# Editing a minibinder against a Lacticaseibacillus DUF2187 protein

The target is a DUF2187 domain-containing protein from Lacticaseibacillus.

Target sequence: MDAITRDAIVACAANGNMEHDFIGQVVKVYENSALVQILEHHADDRMNARELLHQVVISLRQMTVMTPGRPAEEEAAEALESVG

Starting binder sequence: DLEDEYRLNRKIFLVRDKETGKYVLIIQVPKRKNEKEIIDELKKLVEEKGKKATLTIIRMKNSIILEISPNSEEDVKLVEEYIKDSKIFKELLQ

Predicted structure:
Amino acid sequence: MDAITRDAIVACAANGNMEHDFIGQVVKVYENSALVQILEHHADDRMNARELLHQVVISLRQMTVMTPGRPAEEEAAEALESVG
Amino acid sequence: DLEDEYRLNRKIFLVRDKETGKYVLIIQVPKRKNEKEIIDELKKLVEEKGKKATLTIIRMKNSIILEISPNSEEDVKLVEEYIKDSKIFKELLQ
């Protein structure tokens, strides 16, 4: 059970904003959700991803860590960095 | 679900800050020539309402994320309504 932290690569379940599962990178973690940069998506979500500017807020319950991000201790103490 | 509250334009989400527990409205804005003017108007709107919220700006490569955190739970709906009814935000989200 890996914690969802900044920079983690996550598998995200389809939701109201994306019709299919997608892969993203966590930008900022909130209490029950995270802002995620969309890295890979189904072809049918091309316009959805574009309209979302390849960024989406999604529930933590709808994501699974594929690659761990920064340690949770470090994230809680640090300021958010822009992903560019 | 929190990410779906203003999903009609797919650029507004309501979340809760992990450290403070305060509500945060997240607005995704594409970078454009008049974004600075629009952000300045948003700052003025927040100030006019007695500073019932704070604004944080996260700059991304192709977009700007605006975090608007009402200072209390009772102000959340007030701020949401100001944002939803604001001509400046309607223009920004088009």

All structures and binding outcomes here are predicted from models of the complex, not measured.

## Mutant 1

Changing the binder's phenylalanine 13 to tyrosine is predicted to be beneficial. In the first strand, Phe13 packs against the target's Val56 and Val57, while Tyr13 keeps Val57. Elsewhere, binder Arg59 gains a salt bridge to target Glu81. The new hydroxyl has no evident partner, so the local contacts don't explain the gain. This mutant becomes the reference, the best design so far and the base for further edits.

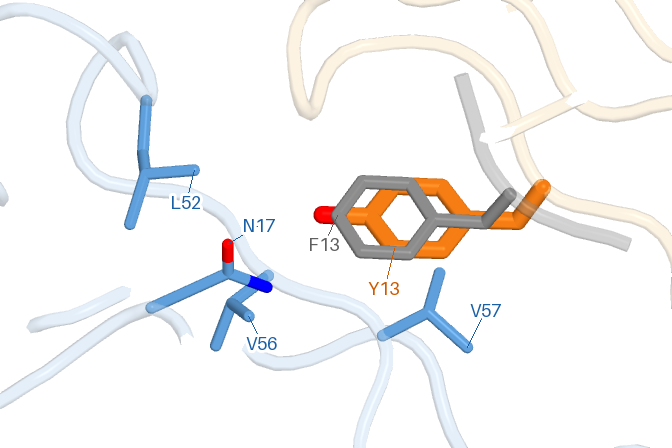
Phenylalanine 13 to tyrosine, with the old side chain in gray, the new in orange, and target residues Asn17, Leu52, Val56 and Val57 in blue. Throughout, dashed lines are the polar contacts of just the one model drawn; the text counts only contacts that most of the models share.

## Mutant 2

With serine 63 to leucine, the modelled interface deteriorates sharply. This loop serine hydrogen-bonds to the target's Gln55, which leucine can only lean against. Packing also disappears between binder Ile58 and target Leu80, and between binder Glu67 and target Tyr30. The larger side chain may be crowding a tight spot. Ser63 stays.

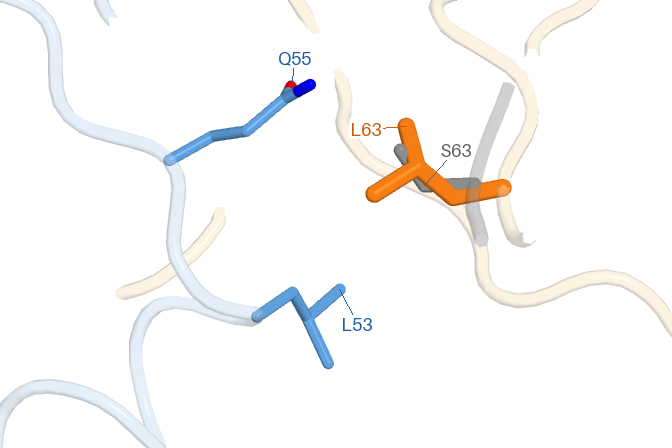
Serine 63 to leucine, beside target Leu53 and Gln55.

## Mutant 3

Together, alanine 53 to tyrosine and methionine 60 to lysine are predicted to be strongly deleterious. In the reference, Ala53 in the binder's third strand grazes the target's Val83 and Gly84, and the loop residue Met60 rests on target Val27. The mutant has no reliable modelled placement. Added bulk or a charge beside valine could be responsible, but the two cannot be separated. Both are dropped.

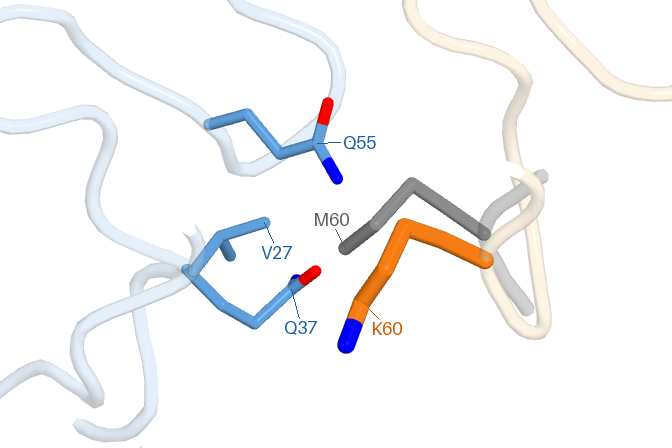
Methionine 60 to lysine, near target Val27, Gln37 and Gln55.

## Mutant 4

Isoleucine 65 to proline is expected to hurt badly. Ile65, in the binder's fourth strand, makes hydrophobic contact with target Leu35, and with proline the complex cannot be modelled confidently. Proline lacks a backbone NH and restricts the chain's geometry, so it probably disrupts the strand itself. The reference keeps isoleucine.

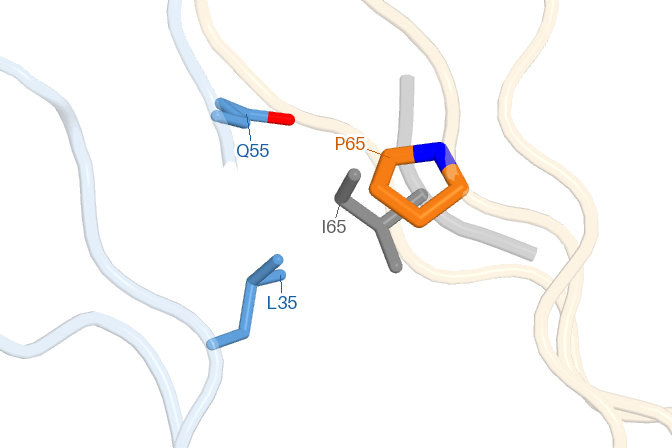
Isoleucine 65 to proline, with target Leu35 and Gln55.

## Mutant 5

Arginine 10 to glutamine, paired with lysine 51 to tyrosine, is predicted to be neutral. The binder's loop residue Arg10 hydrogen-bonds to target Asn48, forms a salt bridge with Glu51 and packs against Leu52. The shorter, uncharged glutamine only brushes that area. In another binder loop, Lys51 skims target Gly84, while tyrosine finds no lasting partner. The contacts don't explain why these losses cost so little. Neither edit is kept.

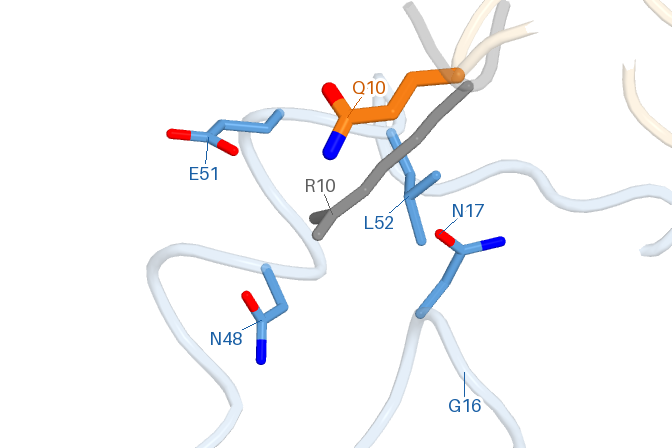
Arginine 10 to glutamine, among target Gly16, Asn17, Asn48, Glu51 and Leu52.

## Mutant 6

The modelled interface improves with lysine 11 to arginine. From its loop, Lys11 hardly reaches the target's Glu51. Arginine hydrogen-bonds to that residue's backbone and lies against target Leu53, while the neighboring binder Arg10 adds packing on Glu51. The charge is unchanged, so arginine's longer reach and broad, hydrogen-bonding tip are the likely advantages. This is the new reference.

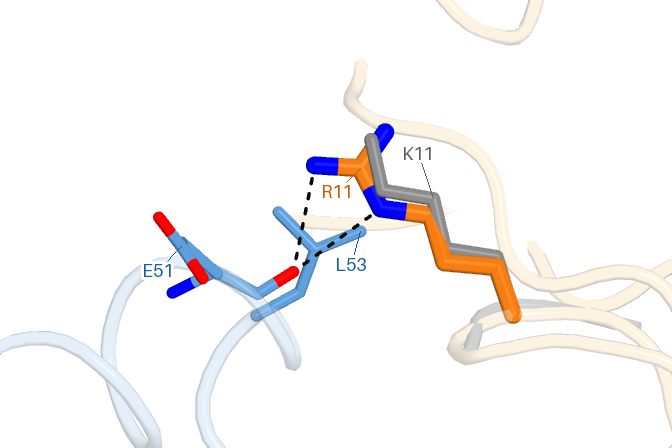
Lysine 11 to arginine, next to target Glu51 and Leu53.

## Mutant 7

Combining valine 15 to alanine with methionine 60 to threonine is expected to make little difference. In the binder's first strand, alanine still touches target Tyr30, as valine does. Met60 packs against target Val27 and Gln55, whereas threonine gives up Val27 and adds a hydrogen bond to Gln55. That bond may offset losses elsewhere, including the contacts of binder Lys43 and Ile57 with target Glu81. The reference stands.

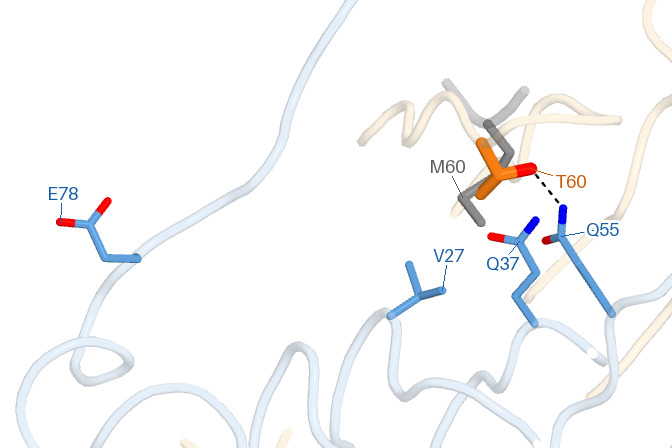
Methionine 60 to threonine, with target Val27, Gln37, Gln55 and Glu78.

## Mutant 8

Leucine 55 to tyrosine plus isoleucine 58 to tryptophan is also predicted to be neutral. Both sit in the binder's third strand. The backbone hydrogen bond from Leu55 to target Val83 is lost, while tryptophan packs against target Lys28, which isoleucine only grazes. The binder shifts: its Gln28 gains contacts with target Leu53 and Gln55, but its Lys43 and Thr56 let go of the target's tail. The trade appears even, and neither edit is carried forward.

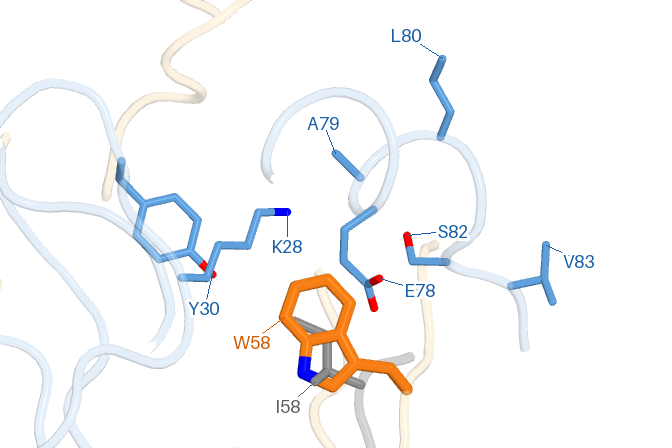
Isoleucine 58 to tryptophan, near target Lys28, Tyr30 and Leu80.

## Mutant 9

Aspartate 4 to histidine leaves the predicted binding about the same. Neither side chain holds a steady target contact from this loop near the binder's N-terminus. The adjacent Glu5 loses its contacts with target Asn32 and Ser33, which suggests that these contribute little. Asp4 remains.

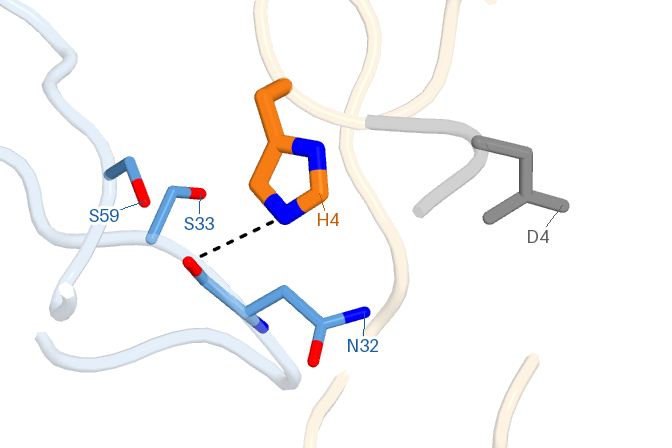
Aspartate 4 to histidine, with the old binder overlaid on the new pose, near target Asn32, Ser33 and Ser59.

## Mutant 10

Arginine 16 to lysine is expected neither to help nor to hurt. Both residues, in the binder's first strand, pack against target Glu31 and make a backbone-to-backbone hydrogen bond with it, a link that needs no particular side chain. Binder Glu5 loses its bond to target Ser33 at no apparent cost. The edit is not adopted.

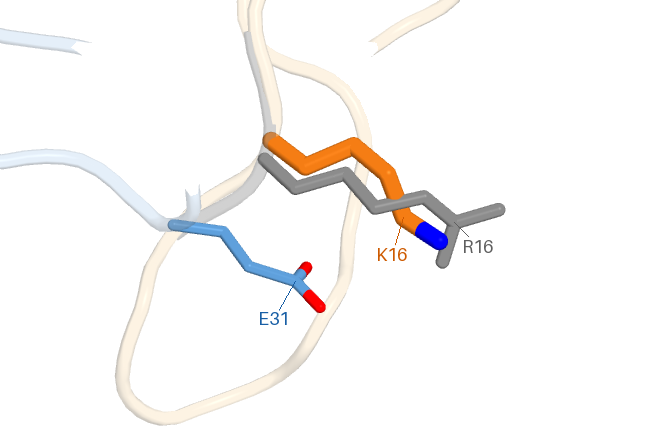
Arginine 16 to lysine, beside target Glu31.

## Mutant 11

Serine 63 to arginine is predicted to destabilize the complex severely. In this reference, Ser63 packs against target Leu53 and hydrogen-bonds to Gln55. Arginine does neither and simply rests on Gln55, which binder Met60 no longer packs against. Leucine and arginine differ greatly in chemistry yet fare alike here, pointing to size as a shared problem. Serine is retained.

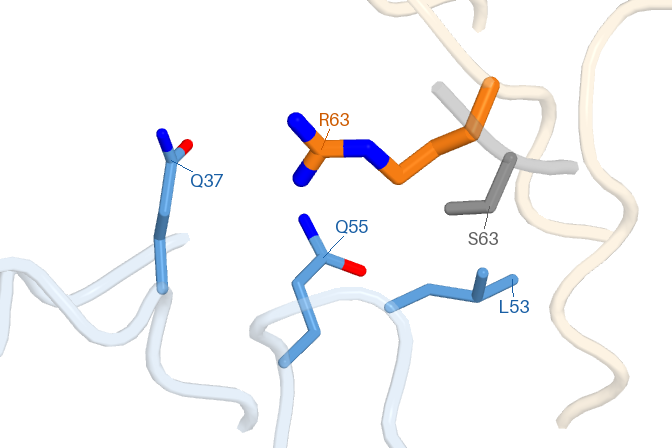
Serine 63 to arginine, with target Gln37, Leu53 and Gln55.

## Mutant 12

When arginine 16 to phenylalanine accompanies serine 63 to glutamine, the modelled interface deteriorates drastically. No trustworthy pose emerges, leaving no sign of the old contacts from binder Arg16 to target Glu31, or from binder Ser63 to target Leu53 and Gln55. Glutamine fits the pattern of larger residues faring poorly at position 63, but the phenylalanine could share the blame. Both edits are discarded.

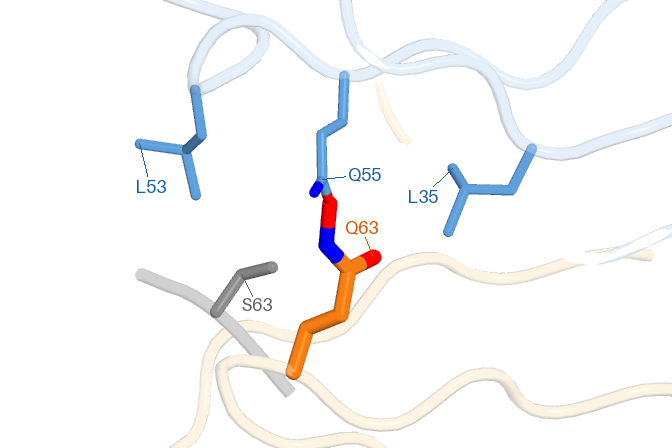
Serine 63 to glutamine, near target Leu35, Leu53 and Gln55.

## Mutant 13

Glutamine 28 to isoleucine and serine 63 to alanine are together predicted to stabilize the complex. In the binder's second strand, Gln28 hydrogen-bonds to the backbone of target Leu52 and Gln55, whereas isoleucine packs against Leu53 and Gln55. Ala63 gives up serine's hydrogen bond but stays against target Leu53. Binder Ile65 now reaches target Gln55 too, while binder Glu5 releases target Asn32 and Ser33.

Snug nonpolar packing seems to suit this patch, and the hydrogen bond at position 63 looks dispensable if the residue stays small. Neither edit can be credited alone. Both enter the reference.

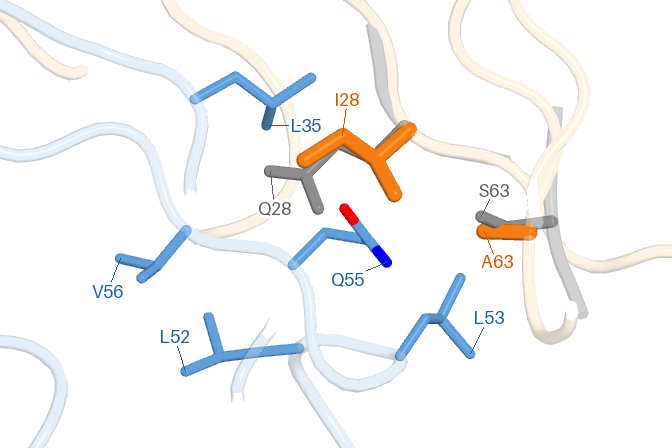
Glutamine 28 to isoleucine and serine 63 to alanine, around target Leu35, Leu52, Leu53, Gln55 and Val56.

## Mutant 14

On the updated reference, arginine 16 to lysine is again predicted to be neutral. The backbone bond and packing with target Glu31 both persist, so the two long, basic side chains look interchangeable. Arg16 stays.

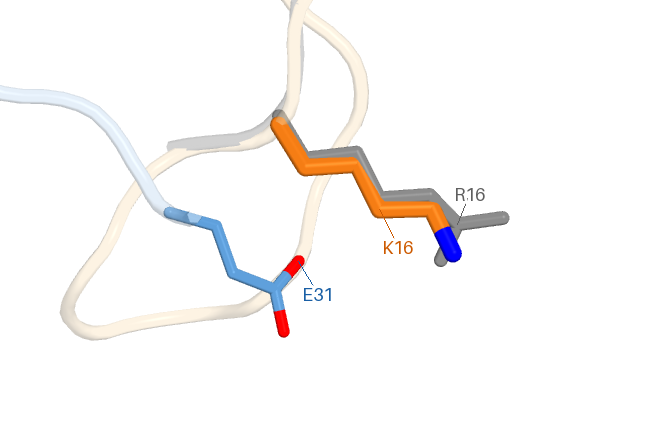
Arginine 16 to lysine, against target Glu31.

## Mutant 15

The modelled interface is essentially unchanged by isoleucine 26 to valine. Either residue packs against target Tyr30 from the binder's second strand. Both are branched, hydrophobic and comfortable in strands, and isoleucine's extra carbon apparently adds little. The reference keeps Ile26.

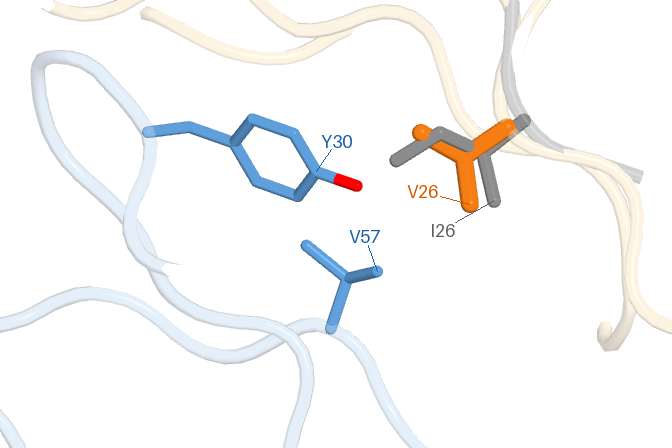
Isoleucine 26 to valine, with target Tyr30 and Val57.

## Mutant 16

Threonine 54 to serine is expected to have no real effect. From the binder's third strand, threonine lightly touches target Ser82 and Val83, and serine just as lightly touches Val83 and Gly84. Losing a methyl group probably matters little at so loose a contact. The edit is set aside.

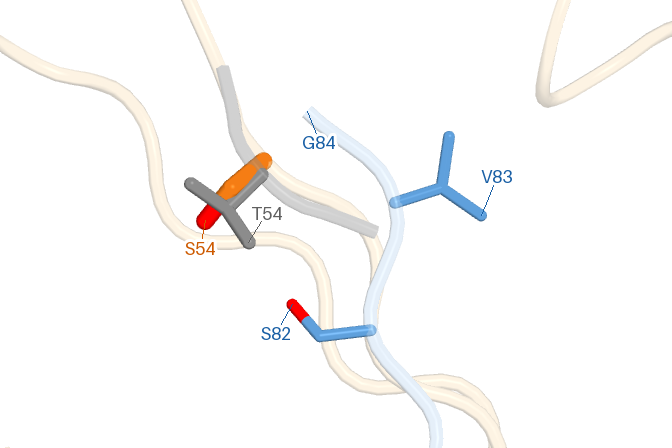
Threonine 54 to serine, near target Ser82, Val83 and Gly84.

## Mutant 17

Glutamate 3 to lysine, made alongside arginine 16 to lysine, is predicted to be neutral. Binder position 3 reverses its charge but lies in a loop with no stable target contact either way. Lys16 preserves arginine's links to target Glu31. Binder Arg7 picks up a hydrogen bond to target Asn17 without evident benefit. Neither edit is retained.

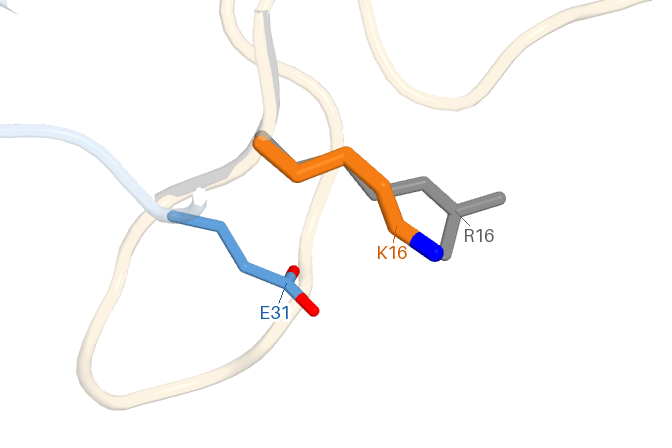
Arginine 16 to lysine, next to target Glu31.

## Mutant 18

Aspartate 4 to histidine, now on the newer reference, is expected to leave binding much as it is. Again neither residue engages the target consistently, which likely explains the indifference. The reference does not change.

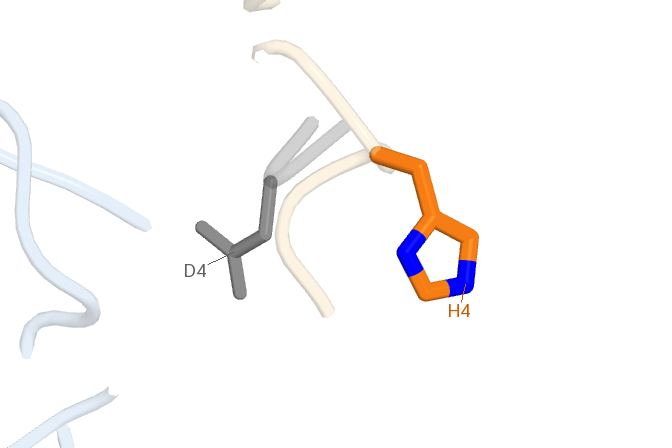
Aspartate 4 to histidine, with the old binder overlaid on the new pose and no target residue near enough to draw.

## The final design

The best design overall is mutant 13, which carries phenylalanine 13 to tyrosine, lysine 11 to arginine, glutamine 28 to isoleucine and serine 63 to alanine. Its interface is modelled with confidence, and it is predicted to bind far better than the starting design.

Final binder sequence: DLEDEYRLNRRIYLVRDKETGKYVLIIIVPKRKNEKEIIDELKKLVEEKGKKATLTIIRMKNAIILEISPNSEEDVKLVEEYIKDSKIFKELLQ

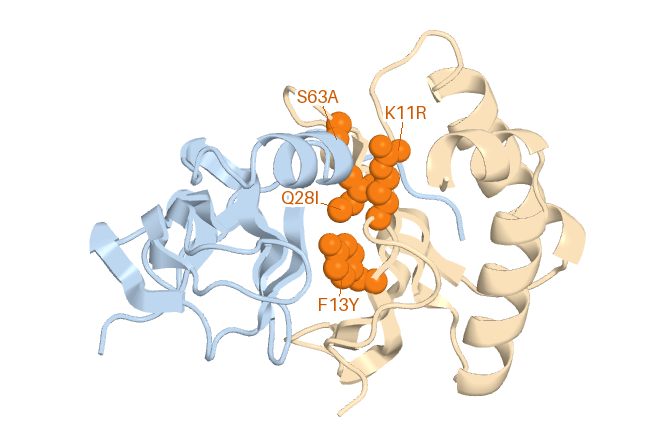
The whole final complex, with the target in pale blue, the binder in pale orange and the side chains that differ from the start as orange spheres.

## What this target wants

The predictions favor compact, nonpolar packing around the target's Leu53 and Gln55. Binder Ile28 and Ala63 supply it, helped by Pro30 on Leu53 and Ile65 on Gln55 and Leu35. They also favor arginine at binder position 11, reaching the backbone of target Glu51, and tyrosine at 13, against target Val57.

The target's Tyr30 is met by binder Val15, Lys18, Ile26 and Glu67, with smaller hydrophobic residues tolerated at 15 and 26. Binder Glu67 also pairs with target Lys28, and Met60 rests on target Val27. Backbone hydrogen bonds join binder position 16, where arginine or lysine serves, to target Glu31, and binder Leu55 to target Val83. Positive charges face the target's glutamates: binder Lys43 and Arg59 at Glu81, and Arg10 at Glu51, though Arg10 appears replaceable.

The models argue most strongly against large side chains at binder position 63 and proline in the strand at 65. Tyrosine at 53 with lysine at 60 is also disfavored as a pair, while the edits tried at binder positions 3, 4 and 54 offer no predicted gain.